Sequence variants of a nanobody against a bacterial DNA repair methyltransferase

The target is a bacterial methylated-DNA--[protein]-cysteine S-methyltransferase.

Target sequence: MDSNKPFNQQCYDLLRQIPKGKVVTYADIAHRLGGKAYQAVGNAMANNPDVIIVPCHRVVNSNGAIGKYALGTEKKITLLQEEGVELDTDKGKVLNLDKQRHTFL

Starting nanobody, numbered sequentially and not by an antibody scheme: QWQLVESGGGLVQAGGSLRLSCTASGFTIRNLYAGWYRQTAGNEREWVAFITPKGLTLYADSVKGRFTISRDNAKNTVYLQMNSLKPEDTAVYYCAAADHDEQHTSWGQGTPVTVSS

Computed backbone of the complex, before any changes:
């Protein structure tokens, strides 16, 4: 991990590792960067200039809730479903989060 | 070598149309995320339009109804049809494609579009 990079760029580099059909949580990113900067991770996701190419739509809350997305929650759901992530769309949650979770490293 | 090459940019009067092309070489655009971003000097890139592996199209609010993205897998090319152009559409347009399973992203060199009043 290159601590000389801007924080947002470090987040985006991690996002590029997440394959289709997998998700991570905001906490997963914060912990991988050696801290508990949950708000800073959330801000990085909100300010992603390269939506979709840098797949911030694959970041969800630790309780499995899909959460917000720069292009709107409906597009986030559609993208995740197209990628094969199993969702409870009525509750807005990822089903069996740990089964569909990417582990950094 | 993996390359994306944009073409079709240029000077056009407001209200006019342009069609941008983005042709992949060294890899197949089929089943990849592909799309367009634009950038003016001194600003971060703004996404414009995107097409997913399964053919879902997504647009920025600022271009919805005026721009149409499509993909021709036989020609290994993604298109952006830009209609009803406005001076605020003036930018360098970049094509991008991503294969997230191979952790590979490709960007074109950009094609300038100028919309004059």
């Amino acid at each position: 991990m290159d601590s000389n990079k801007p924080f947002n760029q470090q987040c985006y580099d991690l996002l590029r590792q997440i394959p289709k059909g997998k998700v991570v949580t905001y906490a997963d990113i914060a912990h991988r960067l050696g801290g508990k900067a949950y708000q800073a991770v959330g801000n990085a996701m909100a300010n992603n200039p390269d939506v979709i190419i840098v797949p911030c739509h694959r970041v969800v809350n630790s309780n499995g809730a899909i959460g917000k997305y720069a292009l709107g929650t409906e597009k986030k759901i559609t993208l995740l479903q197209e990628e094969g992530v199993e969702l409870d769309t009525d509750k807005g949650k990822v089903l069996n989060l740990d089964k569909q979770r990417h582990t950094f490293l | 070598q993996w390359q994306l090459v944009e073409s079709g940019g240029g000077l056009v009067q407001a209200g006019g149309s342009l069609r941008l092309s983005c042709t992949a070489s060294g890899f197949t655009i089929r089943n990849l995320y592909a799309g367009w971003y634009r950038q003016t000097a001194g600003n971060e890139r703004e996404w414009v339009a995107f097409i997913t592996p399964k053919g879902l199209t997504l647009y920025a609010d600022s271009v919805k109804g005026r721009f149409t993205i499509s993909r021709d897998n036989a020609k290994n090319t993604v298109y952006l049809q830009m209609n009803s152009l406005k001076p605020e559409d003036t930018a360098v347009y970049y094509c991008a494609a991503a294969d997230h399973d191979e952790q590979h992203t490709s960007w074109g060199q950009g094609t300038p579009v100028t919309v004059s009043s």

All structures and binding outcomes here are predictions from computed models of the interface, not measurements.

In the variant with Y to K at position 33 and D to F at position 101, predicted recognition of the target is about equal to that of the starting design. In the binder's CDR1, Y33 lies against target K20, I52 and E83 and hydrogen bonds to R58 and E83, whereas K33 only grazes V51 and I52. In CDR3, F101 trades the aspartate's salt bridge and hydrogen bond with target K20 for contact with P19. The binder also shifts on the target, which may offset the lost polar contacts. The starting design remains the running best.

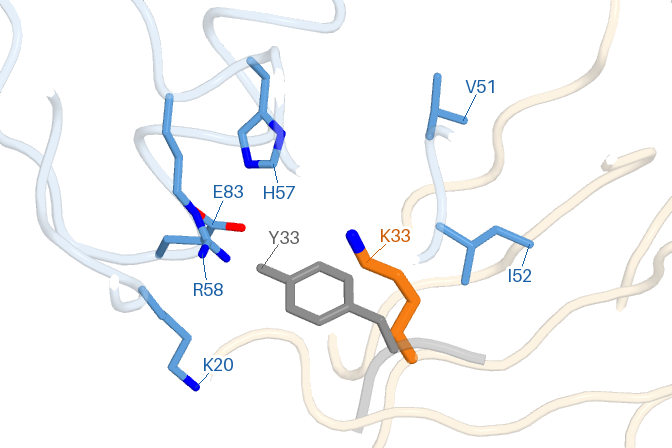
Y to K at position 33, with the old side chain in gray, the new one in orange, and target K20, V51, I52, H57, R58 and E83 in blue. The close-ups each come from a single predicted structure, whose polar contacts are dashed; the text goes by what most predictions agree on, which may be fewer bonds.

Introducing Q to N at position 103 should make binding no different. The shorter amide in CDR3 rests against target R16 instead of Q17, apparently an even exchange between neighbors on one helix. Q103 is retained.

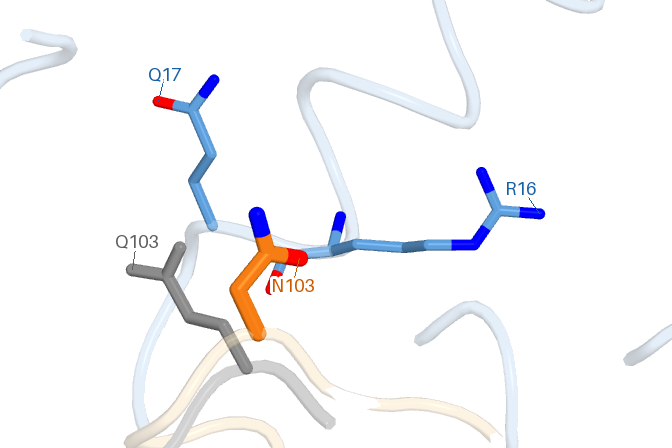
Q to N at position 103, beside target R16 and Q17.

For the variant with P to N at position 53, we would expect binding on par with the running best's. This CDR2 proline only brushes target K20 and E82, and asparagine stays similarly marginal near K20. Binder Y33 loses its hydrogen bond to target R58 at no evident cost. The mutation is not kept.

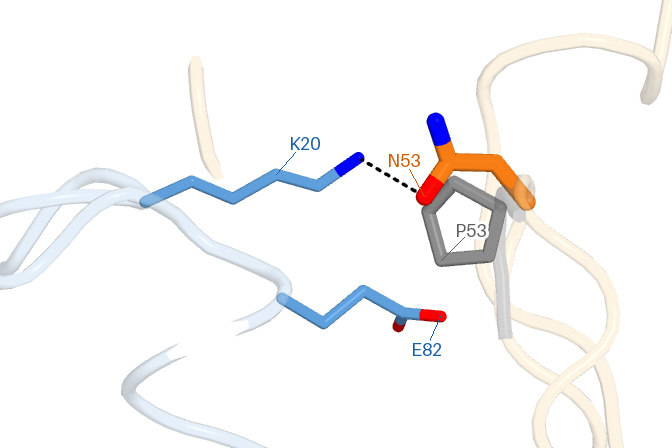
P to N at position 53, with target K20 and E82.

Within the binder, changing F to Y at position 50 and T to V at position 105 increases predicted affinity. In CDR2, the ring at position 50 moves from target I52 and I53 to V51 and I52. In CDR3, T105 hardly reaches target I53, while V105 packs against it, and a methyl in place of a hydroxyl plausibly suits that nonpolar side chain. Binder L56 and T57 gain contacts with target L79 and K75, and binder Y37 switches its hydrogen bond from the target's V51 backbone to D50. Binder R45 loses its salt bridge to D50, and Y33 its bond to target R58. Neither mutation can be credited alone, and both enter the running best.

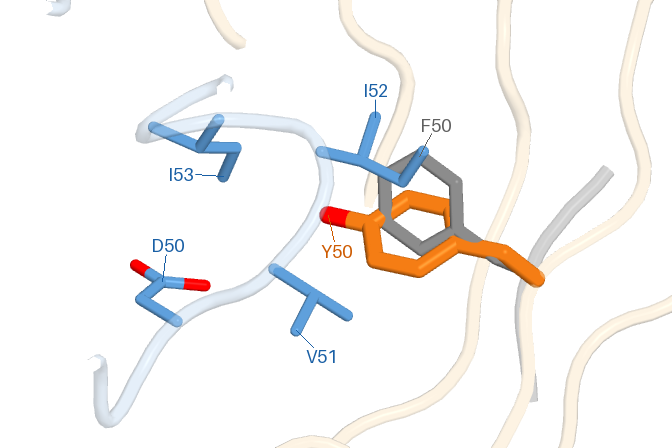
F to Y at position 50, with target D50, V51, I52 and I53.

The predicted effect of A to V at position 98 is positive. This CDR3 alanine makes only glancing contact with target I53, whereas valine settles against it. The added methyl groups probably bury more of the isoleucine, enough to outweigh the loss of the salt bridge between binder D101 and target K20. V98 is carried forward.

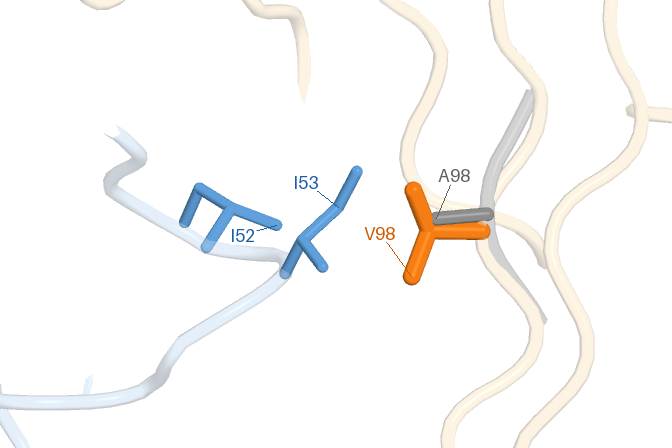
A to V at position 98, with target I52 and I53.

Upon mutation of Y to M at position 50, the complex is predicted to form far less readily. Tyrosine covers target V51 and I52, but methionine reaches only I52, and binder Y37 loses its hydrogen bond to target D50. A flexible chain may support this target loop less well than a ring while still taking up room. Y50 stays.

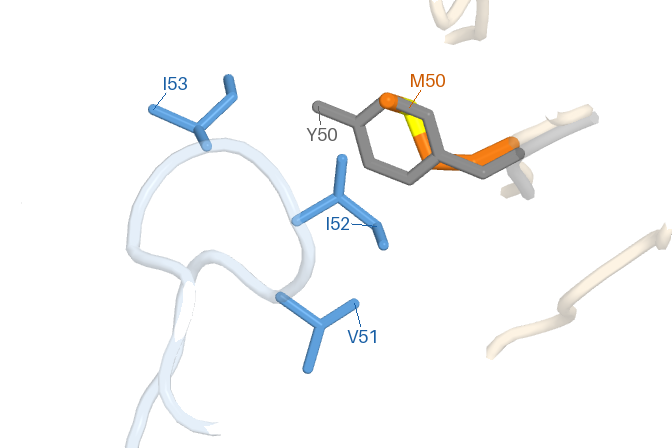
Y to M at position 50, with target V51, I52 and I53.

In the variant with N to P at position 31, modelled recognition matches that of the running best. The CDR1 asparagine only skims target K20 and proline makes no lasting contact, so there seems to be little to lose. N31 is retained.

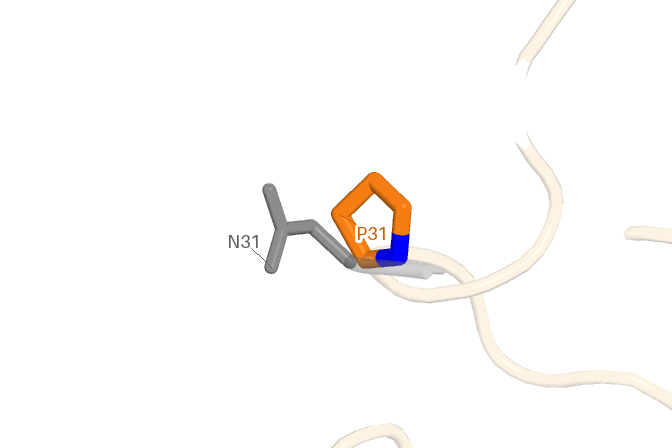
N to P at position 31, with no target residue near enough to draw.

Introducing K to R at position 54 should leave binding about the same. Either residue at this CDR2 position lies against target E82 and hydrogen bonds to it through the binder's backbone, an interaction that needs no particular basic group. K54 remains.

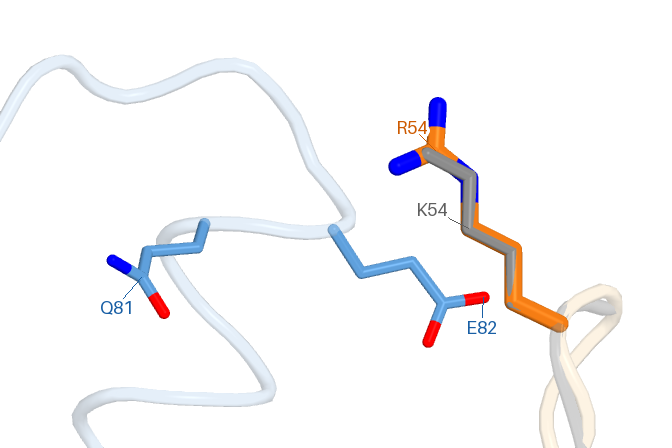
K to R at position 54, beside target Q81 and E82.

For the variant with V to E at position 105, we would expect weaker binding than the running best's. Glutamate still touches target I53 and adds a salt bridge to R16, while binder K54 and D101 gain hydrogen bonds to the target backbone. The likely cost is placing a charge against nonpolar I53, which the new polar contacts do not appear to repay. V105 is kept.

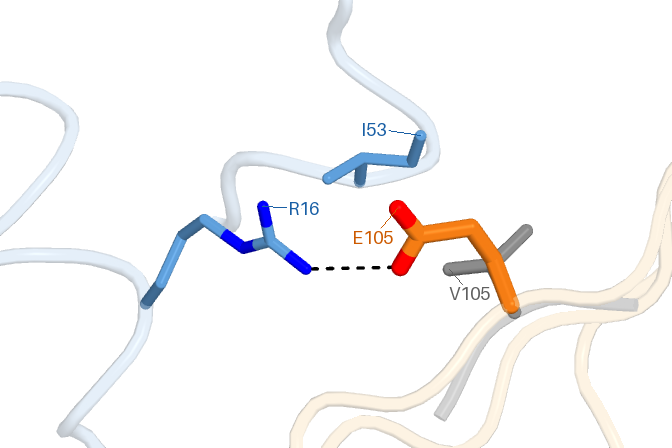
V to E at position 105, with target R16 and I53.

Changing Y to F at position 50 together with T to S at position 52 increases the binder's computed affinity. F50 spans target V51, I52 and I53, where tyrosine misses I53. S52, also in CDR2, keeps the hydrogen bond to target E82 but gives up threonine's packing there. Binder Y33 gains contact with target L79, and Y37 stops packing against target D50. Either a better nonpolar fit or less crowding near E82 could be responsible. Both mutations pass into the running best.

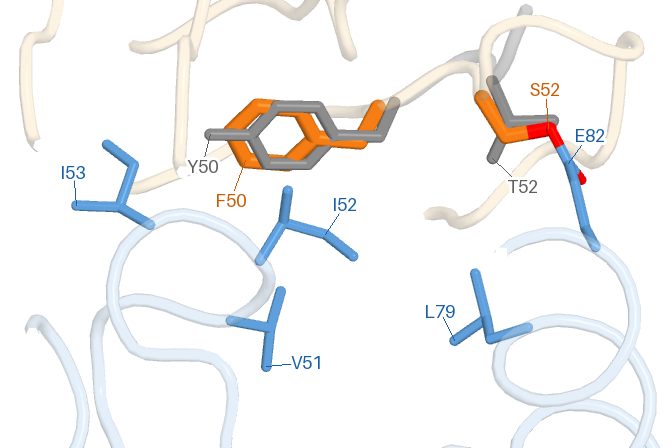
Y to F at position 50 and T to S at position 52, with target V51, I52, I53, L79 and E82.

The predicted effect of L to Y at position 58 is strongly negative. This CDR2 leucine sits among target I52, L71 and K75. Tyrosine keeps L71 and K75 but exchanges I52 for L79, and the hydrogen bond from binder Y37 to target D50 disappears. The larger, more polar ring may fit poorly here and disturb the hold on the neighboring loop. L58 stays.

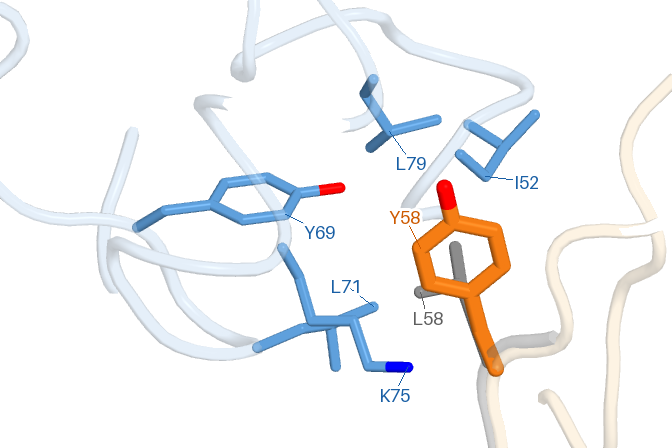
L to Y at position 58, with target I52, Y69, L71, K75 and L79.

Upon mutation of V to F at position 98 and Q to I at position 103, the complex is expected to form far less readily. Beforehand, V98 rests on target I53 and Q103 lightly touches R16 and Q17. The variant cannot be placed reliably on the target, so its contacts are unknown. Crowding of I53 by phenylalanine is plausible, but the two mutations are not separated. Neither is kept.

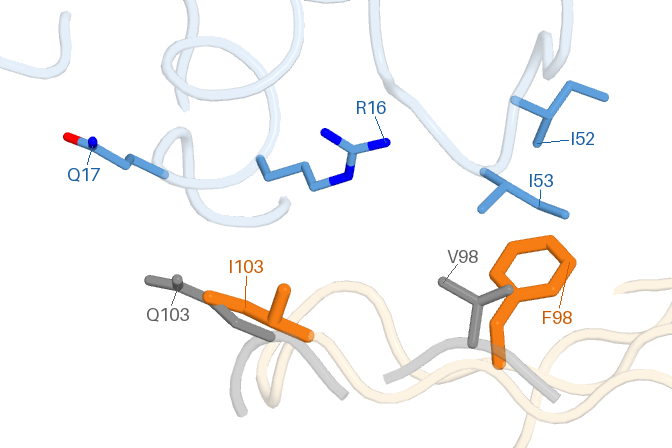
V to F at position 98 and Q to I at position 103, with target R16, Q17, I52 and I53.

In the variant with F to W at position 50, predicted recognition is level with that of the running best. Tryptophan preserves contact with target I52 and I53 and replaces packing against V51 with a hydrogen bond to its backbone. The exchange appears balanced, and the mutation is not adopted.

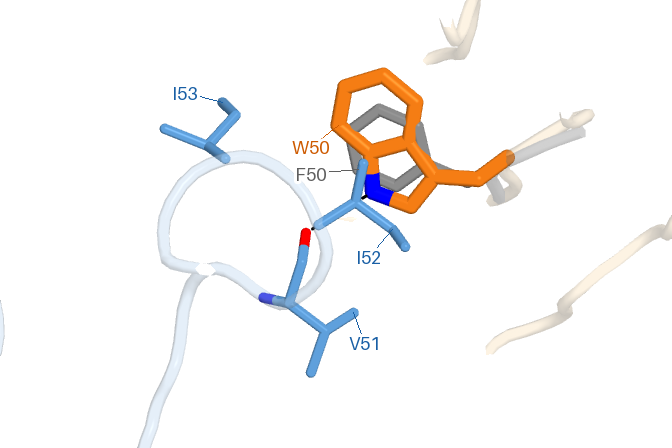
F to W at position 50, with target V51, I52 and I53.

Introducing K to N at position 54 and V to I at position 98 should make binding weaker. N54 keeps the same contacts with target E82, and I98 lies against target I53 as valine does, so the contacts do not explain the decline. Extra bulk at position 98 or loss of a positive charge near E82 could contribute. K54 and V98 remain.

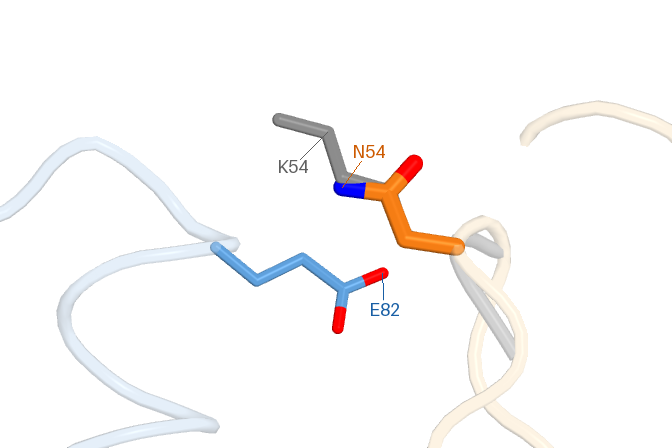
K to N at position 54, beside target E82.

For the variant with N to D at position 31, we would expect binding comparable to the running best's. In this background both residues hydrogen bond to target K20 through their own backbone, and the added negative charge forms no salt bridge. N31 is retained.

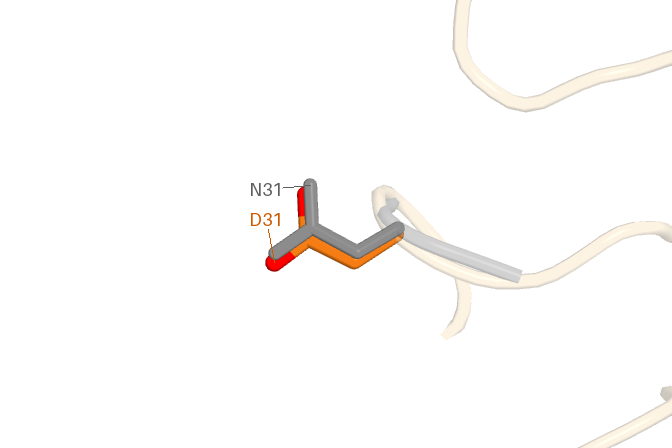
N to D at position 31, with no target residue drawn.

Within the binder, the F to G change at position 50 increases predicted affinity. Phenylalanine covers target V51, I52 and I53, while glycine scarcely meets I52. The binder's framework takes up contact instead: W47 leaves target L71 and gains D50 and I52, and Y37 packs against D50 again. Binder L58 and H100 lose their packing with I52. Removing the side chain may let the target loop settle against the framework aromatics, which methionine would not leave room for. G50 is carried forward.

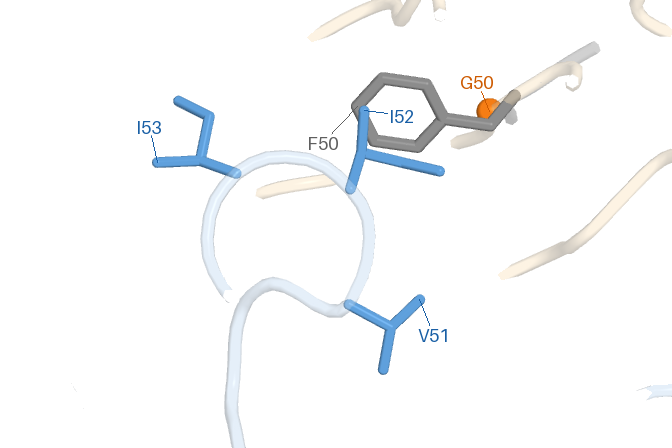
F to G at position 50, with target V51, I52 and I53.

The best design overall carries F to G at position 50, T to S at position 52, A to V at position 98 and T to V at position 105. It is predicted to bind far better than the starting design, and its interface is modelled with confidence.

Final nanobody sequence: QWQLVESGGGLVQAGGSLRLSCTASGFTIRNLYAGWYRQTAGNEREWVAGISPKGLTLYADSVKGRFTISRDNAKNTVYLQMNSLKPEDTAVYYCAAVDHDEQHVSWGQGTPVTVSS

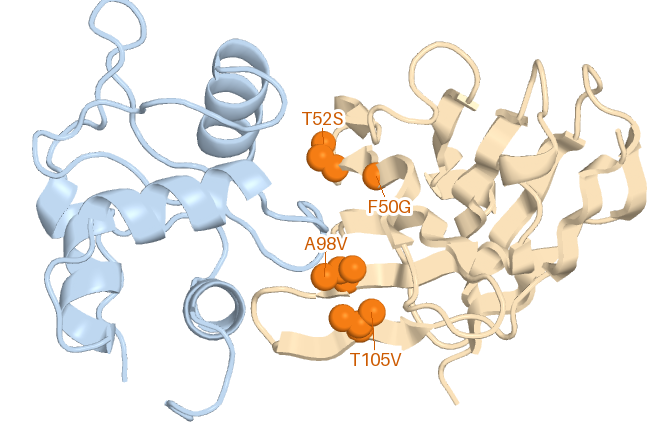
The whole final complex, with the target in pale blue, the binder in pale orange, and side chains that differ from the start as orange spheres.

The predictions favor a binder that encloses the target loop from D50 to I53 in mostly nonpolar side chains. Binder V98 and V105 meet target I53 alongside framework Y37 and W107, while W47 covers D50, V51 and I52. Valine is preferred to alanine at position 98, and both variants with something larger there fare worse, although each carries a second mutation. Position 50 follows no simple size rule: aromatic rings are accommodated, glycine improves on phenylalanine, and methionine falls far below tyrosine. At position 58, leucine suits the surface formed by target L71 and K75.

Around this core, the favored design makes hydrogen bonds from binder Y37 to target D50, from S52 and the K54 backbone to E82, from Y33 to E83, and from H100 to R58 and the I52 backbone. A small hydroxyl side chain serves at binder position 52, and lysine or arginine at position 54. The single mutations tried at binder positions 31, 53 and 103 make little difference. The predictions argue against methionine at position 50, tyrosine at position 58, probably bulk beyond valine at position 98, and a negative charge at position 105, even when it brings a new salt bridge.